# Mutations at a nanobody's interface with rat CD4

This site on the Ig-like V-type domain of rat T-cell surface glycoprotein CD4 displays aliphatic and aromatic side chains on β-strands. A binder has to cover that greasy surface while accommodating the backbone polar groups and charges around it.

Target sequence: KTVVLGKEGGSAELPCESTSRRSASFAWKSSDQKTILGYKNKLLIKGSLELYSRFDSRKNAWERGSFPLIINKLRMEDSQTYVCELENKKEEVELWVFRV

Starting nanobody (VHH): QWQLVESGGGLVQAGGSLRLSCTASGFTISTKVMGWYRQTAGNEREWVAFIASNGQTLYADSVEGRFTISRDNAKNTVYLQMNSLKPEDTAVYYCAAFIRRGPRLDYSIYWGQGTPVTVSS

Computed backbone of the complex, before any changes:
Amino acid sequence: KTVVLGKEGGSAELPCESTSRRSASFAWKSSDQKTILGYKNKLLIKGSLELYSRFDSRKNAWERGSFPLIINKLRMEDSQTYVCELENKKEEVELWVFRV
Amino acid sequence: QWQLVESGGGLVQAGGSLRLSCTASGFTISTKVMGWYRQTAGNEREWVAFIASNGQTLYADSVEGRFTISRDNAKNTVYLQMNSLKPEDTAVYYCAAFIRRGPRLDYSIYWGQGTPVTVSS
């Protein structure tokens, strides 16, 4: 439902917000269900460095219940639906990347 | 039959403003990513602004802060408000509709006819 637009070579920030502040627990997944990154049970989760080295988050936002996925040096193949999995819900974000 | 018709172009002095319109027929814009491109003689079309179906916008660096893209789904129309115009904004402006081509968000572009804008110094 959420849509984010990005330009090739730029950066995109995909939002994921929780109303619960009990724990900073989340996981971002690609459209094929592979884990990109997350934080669950006080453990950092990292996906393939080969696939996701350009992907990051903003750790200083996690304590506020904000778990953005940051994608740097955008490529056309980054255009897909990403899923943010929270303890009690999933949020989908469509990323459209446009060639400059 | 799909059609995108741009209007609102013309001659304007540097520092001035123009508002471009793009009205679609044969399809609805409400579910589509829409955009504006521009082209100067001898060059490829370059993107100017995009607007997603949910209203999120993206602007080229050269126009950010001066141009505003908007949509009116009831009128099936996309707008480009161009303020603080500069001579380098002189171009033919094209409306574009983005057509999703597959399960990954690949796309192709359906083009309007274009509307010329000339900004004099």
């Amino acid at each position: 439902k959420t849509v984010v637009l990005g330009k090739e070579g730029g950066s995109a920030e995909l939002p994921c917000e929780s109303t619960s502040r009990r724990s900073a627990s989340f996981a971002w997944k690609s459209s094929d269900q592979k884990t990109i990154l997350g934080y669950k049970n006080k453990l950092l989760i990292k996906g393939s460095l080969e696939l996701y080295s350009r992907f990051d988050s903003r750790k200083n936002a996690w304590e506020r219940g904000s778990f953005p996925l940051i994608i740097n040096k955008l490529r056309m193949e980054d255009s897909q639906t990403y899923v943010c999995e929270l303890e009690n819900k999933k949020e989908e974000v469509e990323l459209w990347v446009f060639r400059v | 039959q799909w059609q995108l018709v741009e209007s609102g172009g013309g001659l304007v002095q540097a520092g001035g403003s123009l508002r471009l319109s793009c009205t679609a027929s044969g399809f609805t814009i409400s579910t589509k990513v829409m955009g504006w491109y521009r082209q100067t003689a001898g060059n490829e079309r370059e993107w100017v602004a995009f607007i997603a179906s949910n209203g999120q916008t993206l602007y080229a660096d050269s126009v950010e802060g001066r141009f505003t893209i908007s949509r009116d789904n009831a009128k099936n129309t996309v707008y480009l408000q161009m303020n603080s115009l500069k001579p380098e904004d002189t171009a033919v402006y094209y409306c574009a509709a983005f057509i999703r081509r597959g399960p990954r968000l690949d796309y192709s572009i359906y083009w309007g006819q274009g509307t010329p804008v000339t900004v004099s110094s």

Numbering runs sequentially along each chain and follows no antibody scheme. All structures and binding effects here are computed, and none has been tested experimentally. Each candidate is made from the template, the best design so far.

## L58W

The binder's Leu58, in CDR2, rests against target Leu5 and Gly6. With L58W, binding drops, per the model. Trp58 lies along target Val3, Val4 and Leu5, and the salt bridge from binder Asp61 to target Lys7 disappears. The larger ring probably shifts how the binder sits.

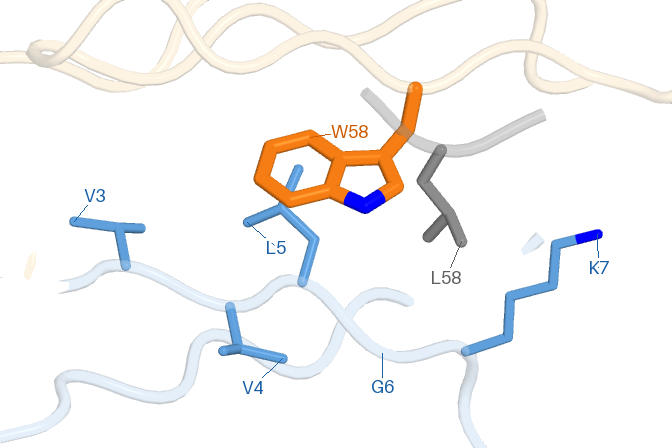
L58W, with the old side chain in gray, the new in orange, and target Val3 through Lys7 in blue. The close-ups each come from a single predicted structure, whose polar contacts are dashed; the text goes by what most predictions agree on, which may be fewer bonds.

## F50R and I51L

In CDR2, binder Phe50 touches target Phe98, while binder Ile51 has no steady target contact. Where F50R and I51L are made, predicted affinity slips. No reliable pose emerges. Placing a charge on the hydrophobic patch may be costly, but neither mutation is isolated.

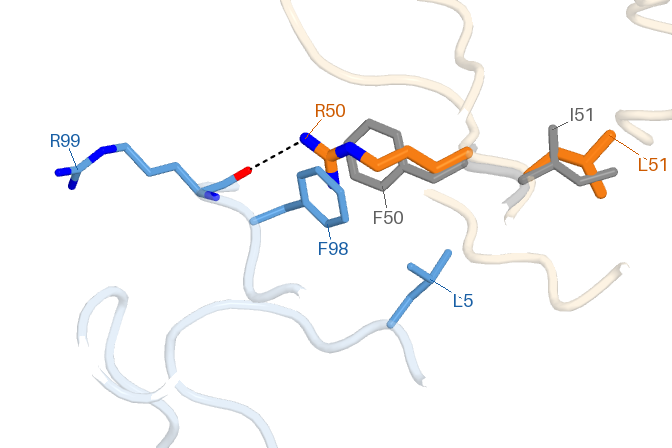
F50R and I51L with target Leu5, Phe98 and Arg99.

## A52E

Binder Ala52, in CDR2, nestles against target Val3 and Leu5. The A52E variant is expected to be far less able to bind. Its placement is uncertain, but a carboxylate likely finds neither room nor a polar partner between these side chains.

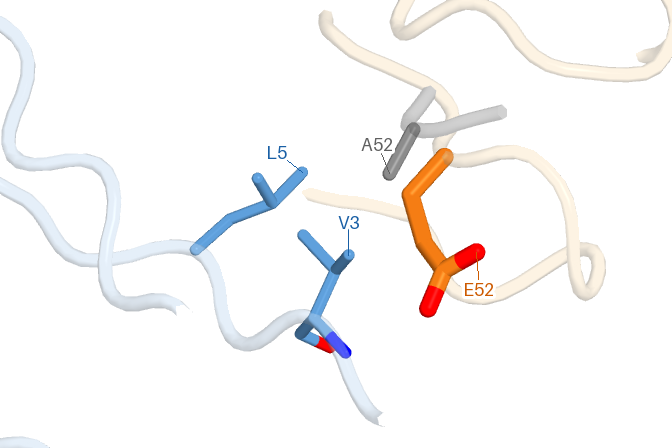
A52E beside target Val3 and Leu5.

## I51P

Binder Ile51 lacks a lasting target contact but sits between two interface residues. I51P may render the binder less potent than the template, by prediction. The complex is poorly defined. Proline removes a backbone NH and could distort the strand carrying its neighbours.

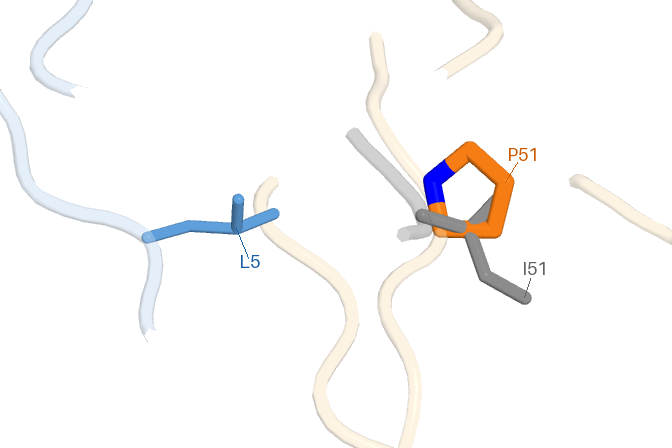
I51P with target Leu5.

## N54D

Binder Asn54, in CDR2, leans on target Val3. In silico, N54D should leave affinity about the same. Asp54 only grazes target Thr2 and Val3, so its charge may stay solvated at the rim. The template is unchanged.

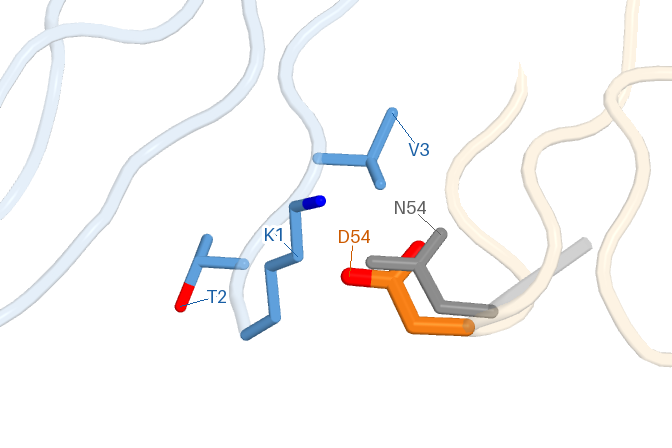
N54D near target Lys1, Thr2 and Val3.

## L58Y

Introduce L58Y, where the binder's leucine covers target Leu5 and Gly6, and the result is a predicted decline in binding. The new contacts are uncertain. Like tryptophan, tyrosine may have an unsuitable shape for this spot.

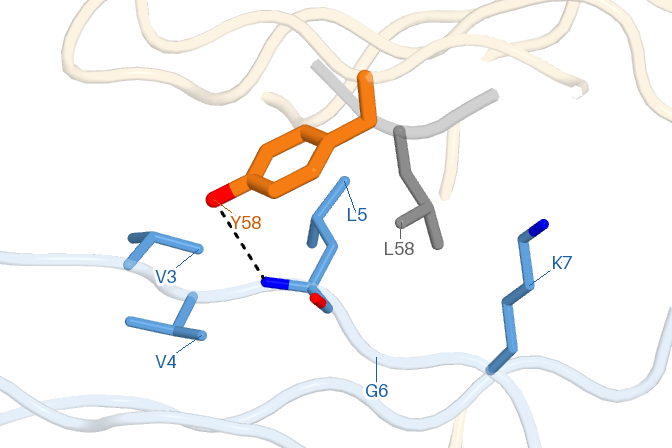
L58Y alongside target Val3 through Lys7.

## L58F

L58F puts a purely hydrocarbon ring in place of the same leucine over target Leu5 and Gly6. Binding falls, per the model. No dependable pose results, but the outcome suggests that tyrosine's hydroxyl is not the whole problem.

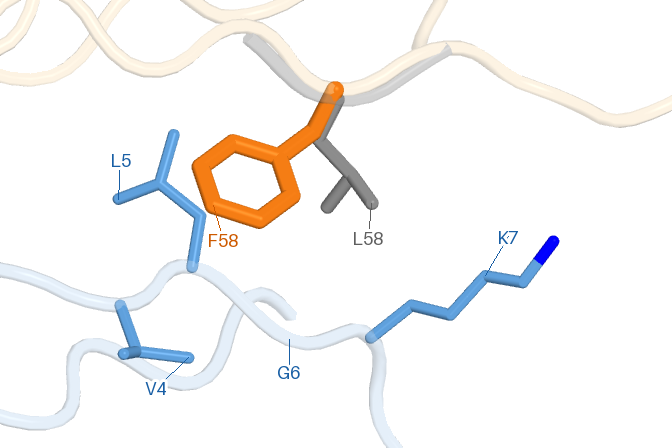
L58F laid onto the template's pose, with target Val4 through Lys7.

## L105I and Y107H

In CDR3, binder Leu105 touches target Ser79, Gln80, Glu94 and Trp96. Binder Tyr107 meets target Met76, Trp96 and Phe98 and hydrogen-bonds to the Arg99 backbone. Where L105I and Y107H are made, modelled affinity is roughly preserved, and the template stays.

Ile105 keeps its neighbours and adds a backbone hydrogen bond with target Ser79. His107 loses target Trp96 and Arg99, but binder Phe98 and framework Trp47, respectively, pick them up, perhaps compensating.

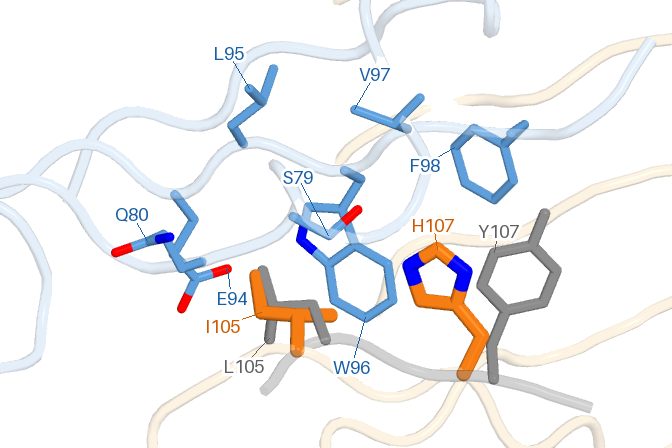
L105I and Y107H with target Ser79, Gln80 and Glu94 through Phe98.

## I51F and Q56L

Binder Gln56, in CDR2, lies against target Val4 and Leu5 and hydrogen-bonds to the latter's backbone, whereas binder Ile51 has no steady partner. The I51F and Q56L variant is predicted to be much less able to bind. Without a trustworthy pose, crowding within the nanobody and a lost hydrogen bond are both possible causes.

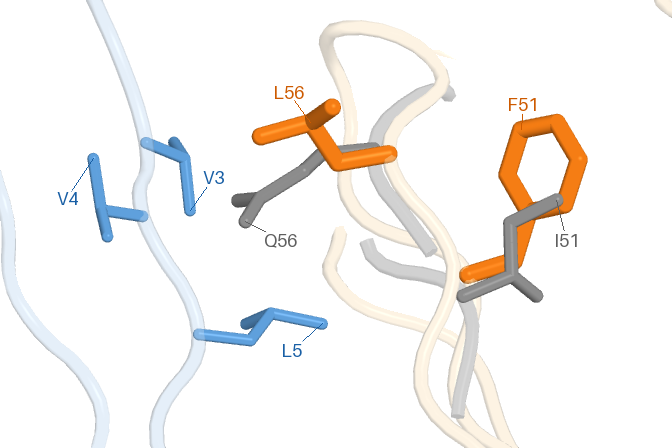
Q56L and I51F with target Val3, Val4 and Leu5.

## I51F and F98Y

The binder's Phe98, in CDR3, contacts the target's own Phe98. Pairing F98Y with I51F, which lies off the contact surface, may make the binder less potent than the template, the model suggests. The pose is unresolved, and the two effects cannot be separated.

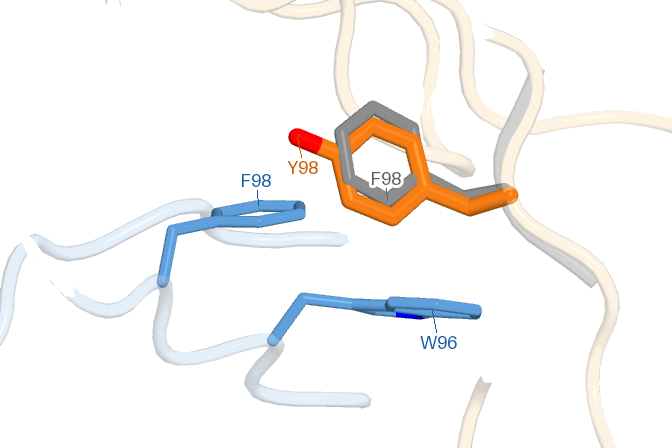
F98Y laid onto the template's pose, with target Trp96 and Phe98.

## L58V

L58V shortens the binder side chain that covers target Leu5 and Gly6. In silico, it should lower affinity. No firm pose is available. Since both smaller and larger residues fare worse, leucine's particular reach and shape seem to matter.

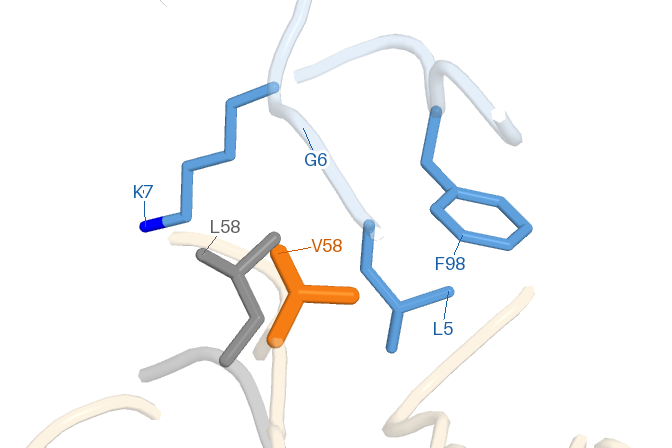
L58V with target Leu5, Gly6, Lys7 and Phe98.

## V33W and L105H

Binder Val33, in CDR1, touches target Trp96 and Phe98, while binder Leu105 spans target Ser79, Gln80, Glu94 and Trp96. Introduce V33W with L105H and predicted binding declines steeply. The model settles on no clear arrangement. The indole may be too bulky, the histidine too polar, or both.

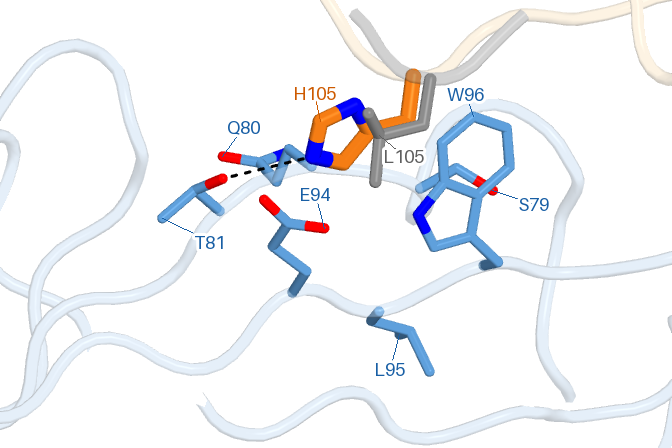
L105H with target Ser79 through Thr81 and Glu94 through Trp96.

## V33L

V33L adds one carbon to the binder side chain facing target Trp96 and Phe98. Binding rises sharply, per the model, and this candidate becomes the template.

Leu33 keeps both aromatic partners and also reaches target Leu5, probably filling space between the hydrophobic side chains of separate strands. Elsewhere, binder Trp47 trades target Val100 for Phe98 and a hydrogen bond to the Arg99 backbone. Binder Phe98 gains target Trp96, while binder Tyr107 releases target Met76 and Phe98.

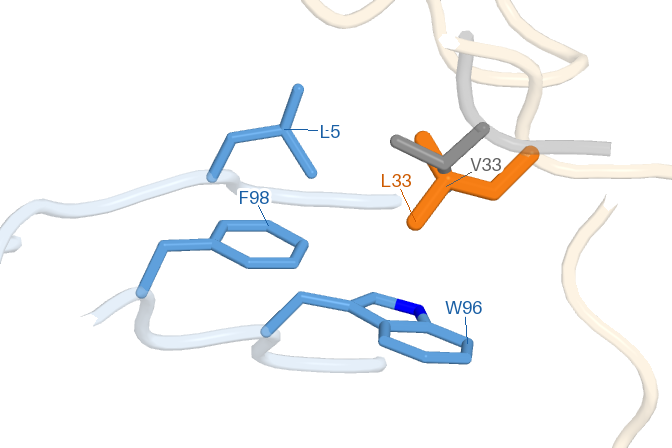
V33L with target Leu5, Trp96 and Phe98.

## L33Y

The template's Leu33 bridges target Leu5, Trp96 and Phe98. L33Y is predicted to render the binder far less potent. Tyr33 keeps target Trp96 but abandons Leu5 and Phe98 for Val3 and Glu94. Its hydrogen bond to that glutamate apparently cannot repay the lost hydrophobic packing.

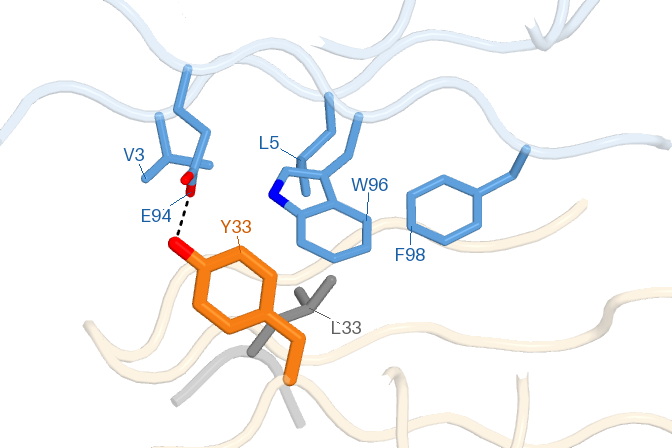
L33Y among target Val3, Leu5, Glu94, Trp96 and Phe98.

## Y59F and L105D

Binder Tyr59, in CDR2, hydrogen-bonds through its backbone to target Lys7, and binder Leu105 now touches target Ser79, Gln80 and Glu94 through Trp96. In silico, Y59F with L105D should lower affinity. Phe59 keeps its bond, but Asp105 makes only a backbone hydrogen bond with target Ser79. Lost leucine packing is a plausible cause, though it is not isolated.

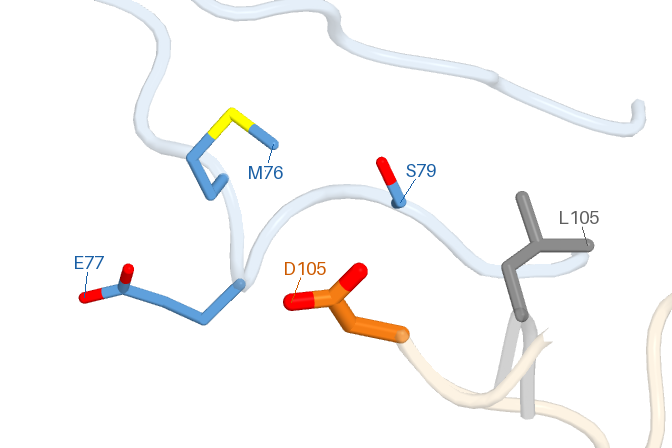
L105D, with the old binder laid onto the new pose, near target Met76, Glu77 and Ser79.

## N54M and Q56E

In this template, Asn54 touches target Val3 and bonds to its backbone, while Gln56 contacts target Val4 and Leu5. Introduce N54M and Q56E and computed binding shows no real shift, so neither is kept. Glu56 preserves glutamine's contacts, including the bond to the target Leu5 backbone. Met54 merely brushes target Lys1, suggesting that asparagine's contacts are dispensable.

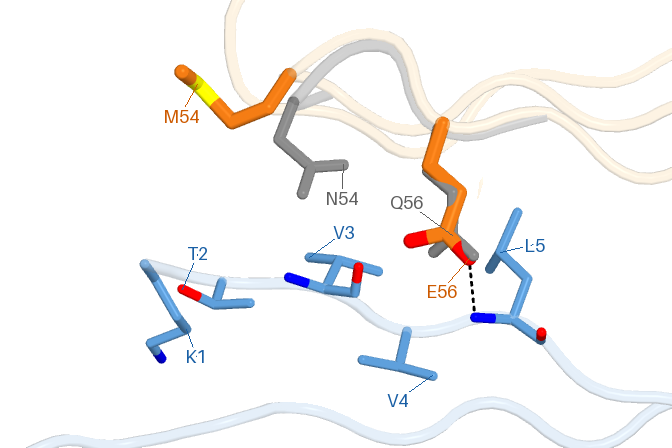
Q56E and N54M along target Lys1 through Leu5.

## N54Y

N54Y replaces the binder asparagine that engages target Val3. Binding drops, per the model. Tyr54 instead lies against target Lys1 and bonds to its backbone. As aspartate and methionine appear tolerated, the ring's bulk may be responsible, though the contacts do not settle this.

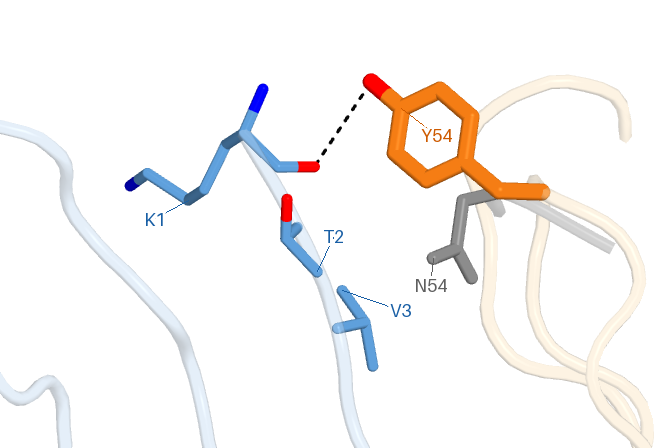
N54Y near target Lys1, Thr2 and Val3.

## Q56A and F98L

Binder Gln56 touches target Val4 and Leu5, bonding to the latter's backbone, and binder Phe98 meets target Trp96 and Phe98. Where Q56A and F98L are made, predicted affinity climbs, and both join the template.

Ala56 retains only its packing against target Leu5, while Leu98 keeps both aromatic partners. Binder Arg100 gains a hydrogen bond to the target Leu95 backbone, and binder Leu105 exchanges target Gln80, Glu94 and Leu95 for Met76. Smaller side chains may let the loops settle better, but neither mutation can be credited alone.

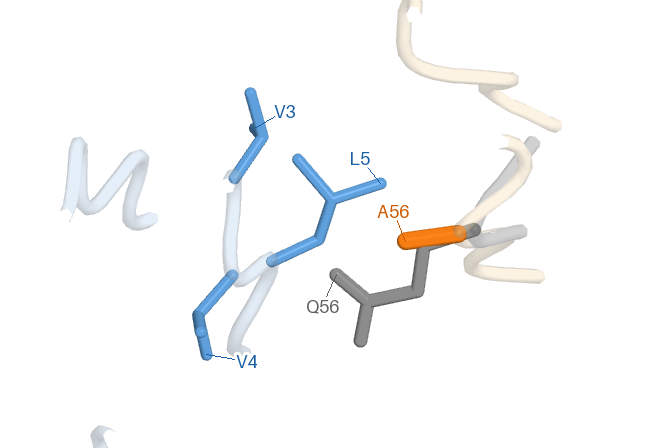
Q56A with target Val3, Val4 and Leu5.

## P103G

Binder Pro103, in CDR3, rests on target Ser31 and shares a backbone hydrogen bond with target Thr81. The P103G variant is expected to bind about as well, and the template stays. Gly103 has no persistent contact, while binder Leu105 gains target Glu77. Proline's contacts may be minor, or their loss offset.

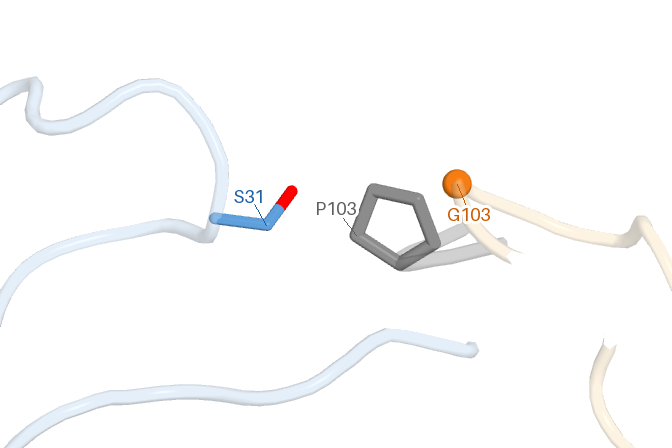
P103G near target Ser31.

## The final design and what the site favors

The best design carries V33L, Q56A and F98L. It is predicted to bind far better than the start, with a confidently modelled interface.

Final sequence: QWQLVESGGGLVQAGGSLRLSCTASGFTISTKLMGWYRQTAGNEREWVAFIASNGATLYADSVEGRFTISRDNAKNTVYLQMNSLKPEDTAVYYCAALIRRGPRLDYSIYWGQGTPVTVSS

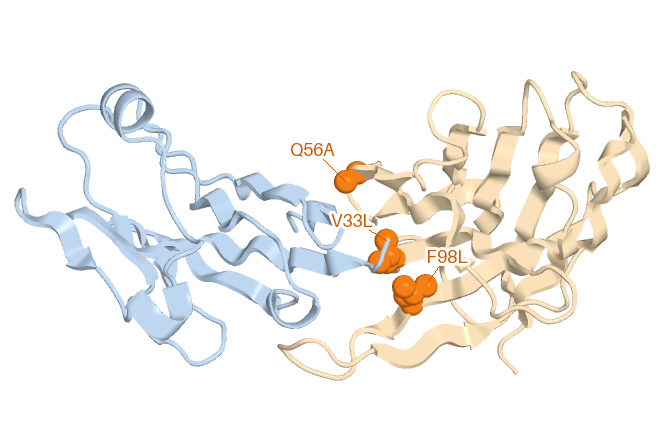
The final complex, with the target in pale blue, the binder in pale orange, and side chains that differ from the start as orange spheres.

The predictions favor closely fitted hydrophobic cover for target Leu5, Trp96 and Phe98. On the binder, that means leucine at 33 and 58, a small Ala52, and the retained aromatics Trp47 and Phe50. Ala56 and Leu98 are favored as a pair, and an aliphatic residue appears to suit 105. Polar contacts surround this core: binder Asp61 and Glu64 form salt bridges with target Lys7, and CDR3 hydrogen-bonds to the backbone of target Ser79, Thr81 and Leu95.

Binder positions 54 and 103 allow some variation, although tyrosine at 54 is disfavored. The predictions also argue against large aromatics at 33, aromatics or valine at 58, glutamate at 52 and proline at 51. Arginine at 50, phenylalanine at 51, and histidine or aspartate at 105 look risky too, though that evidence comes only from paired mutations.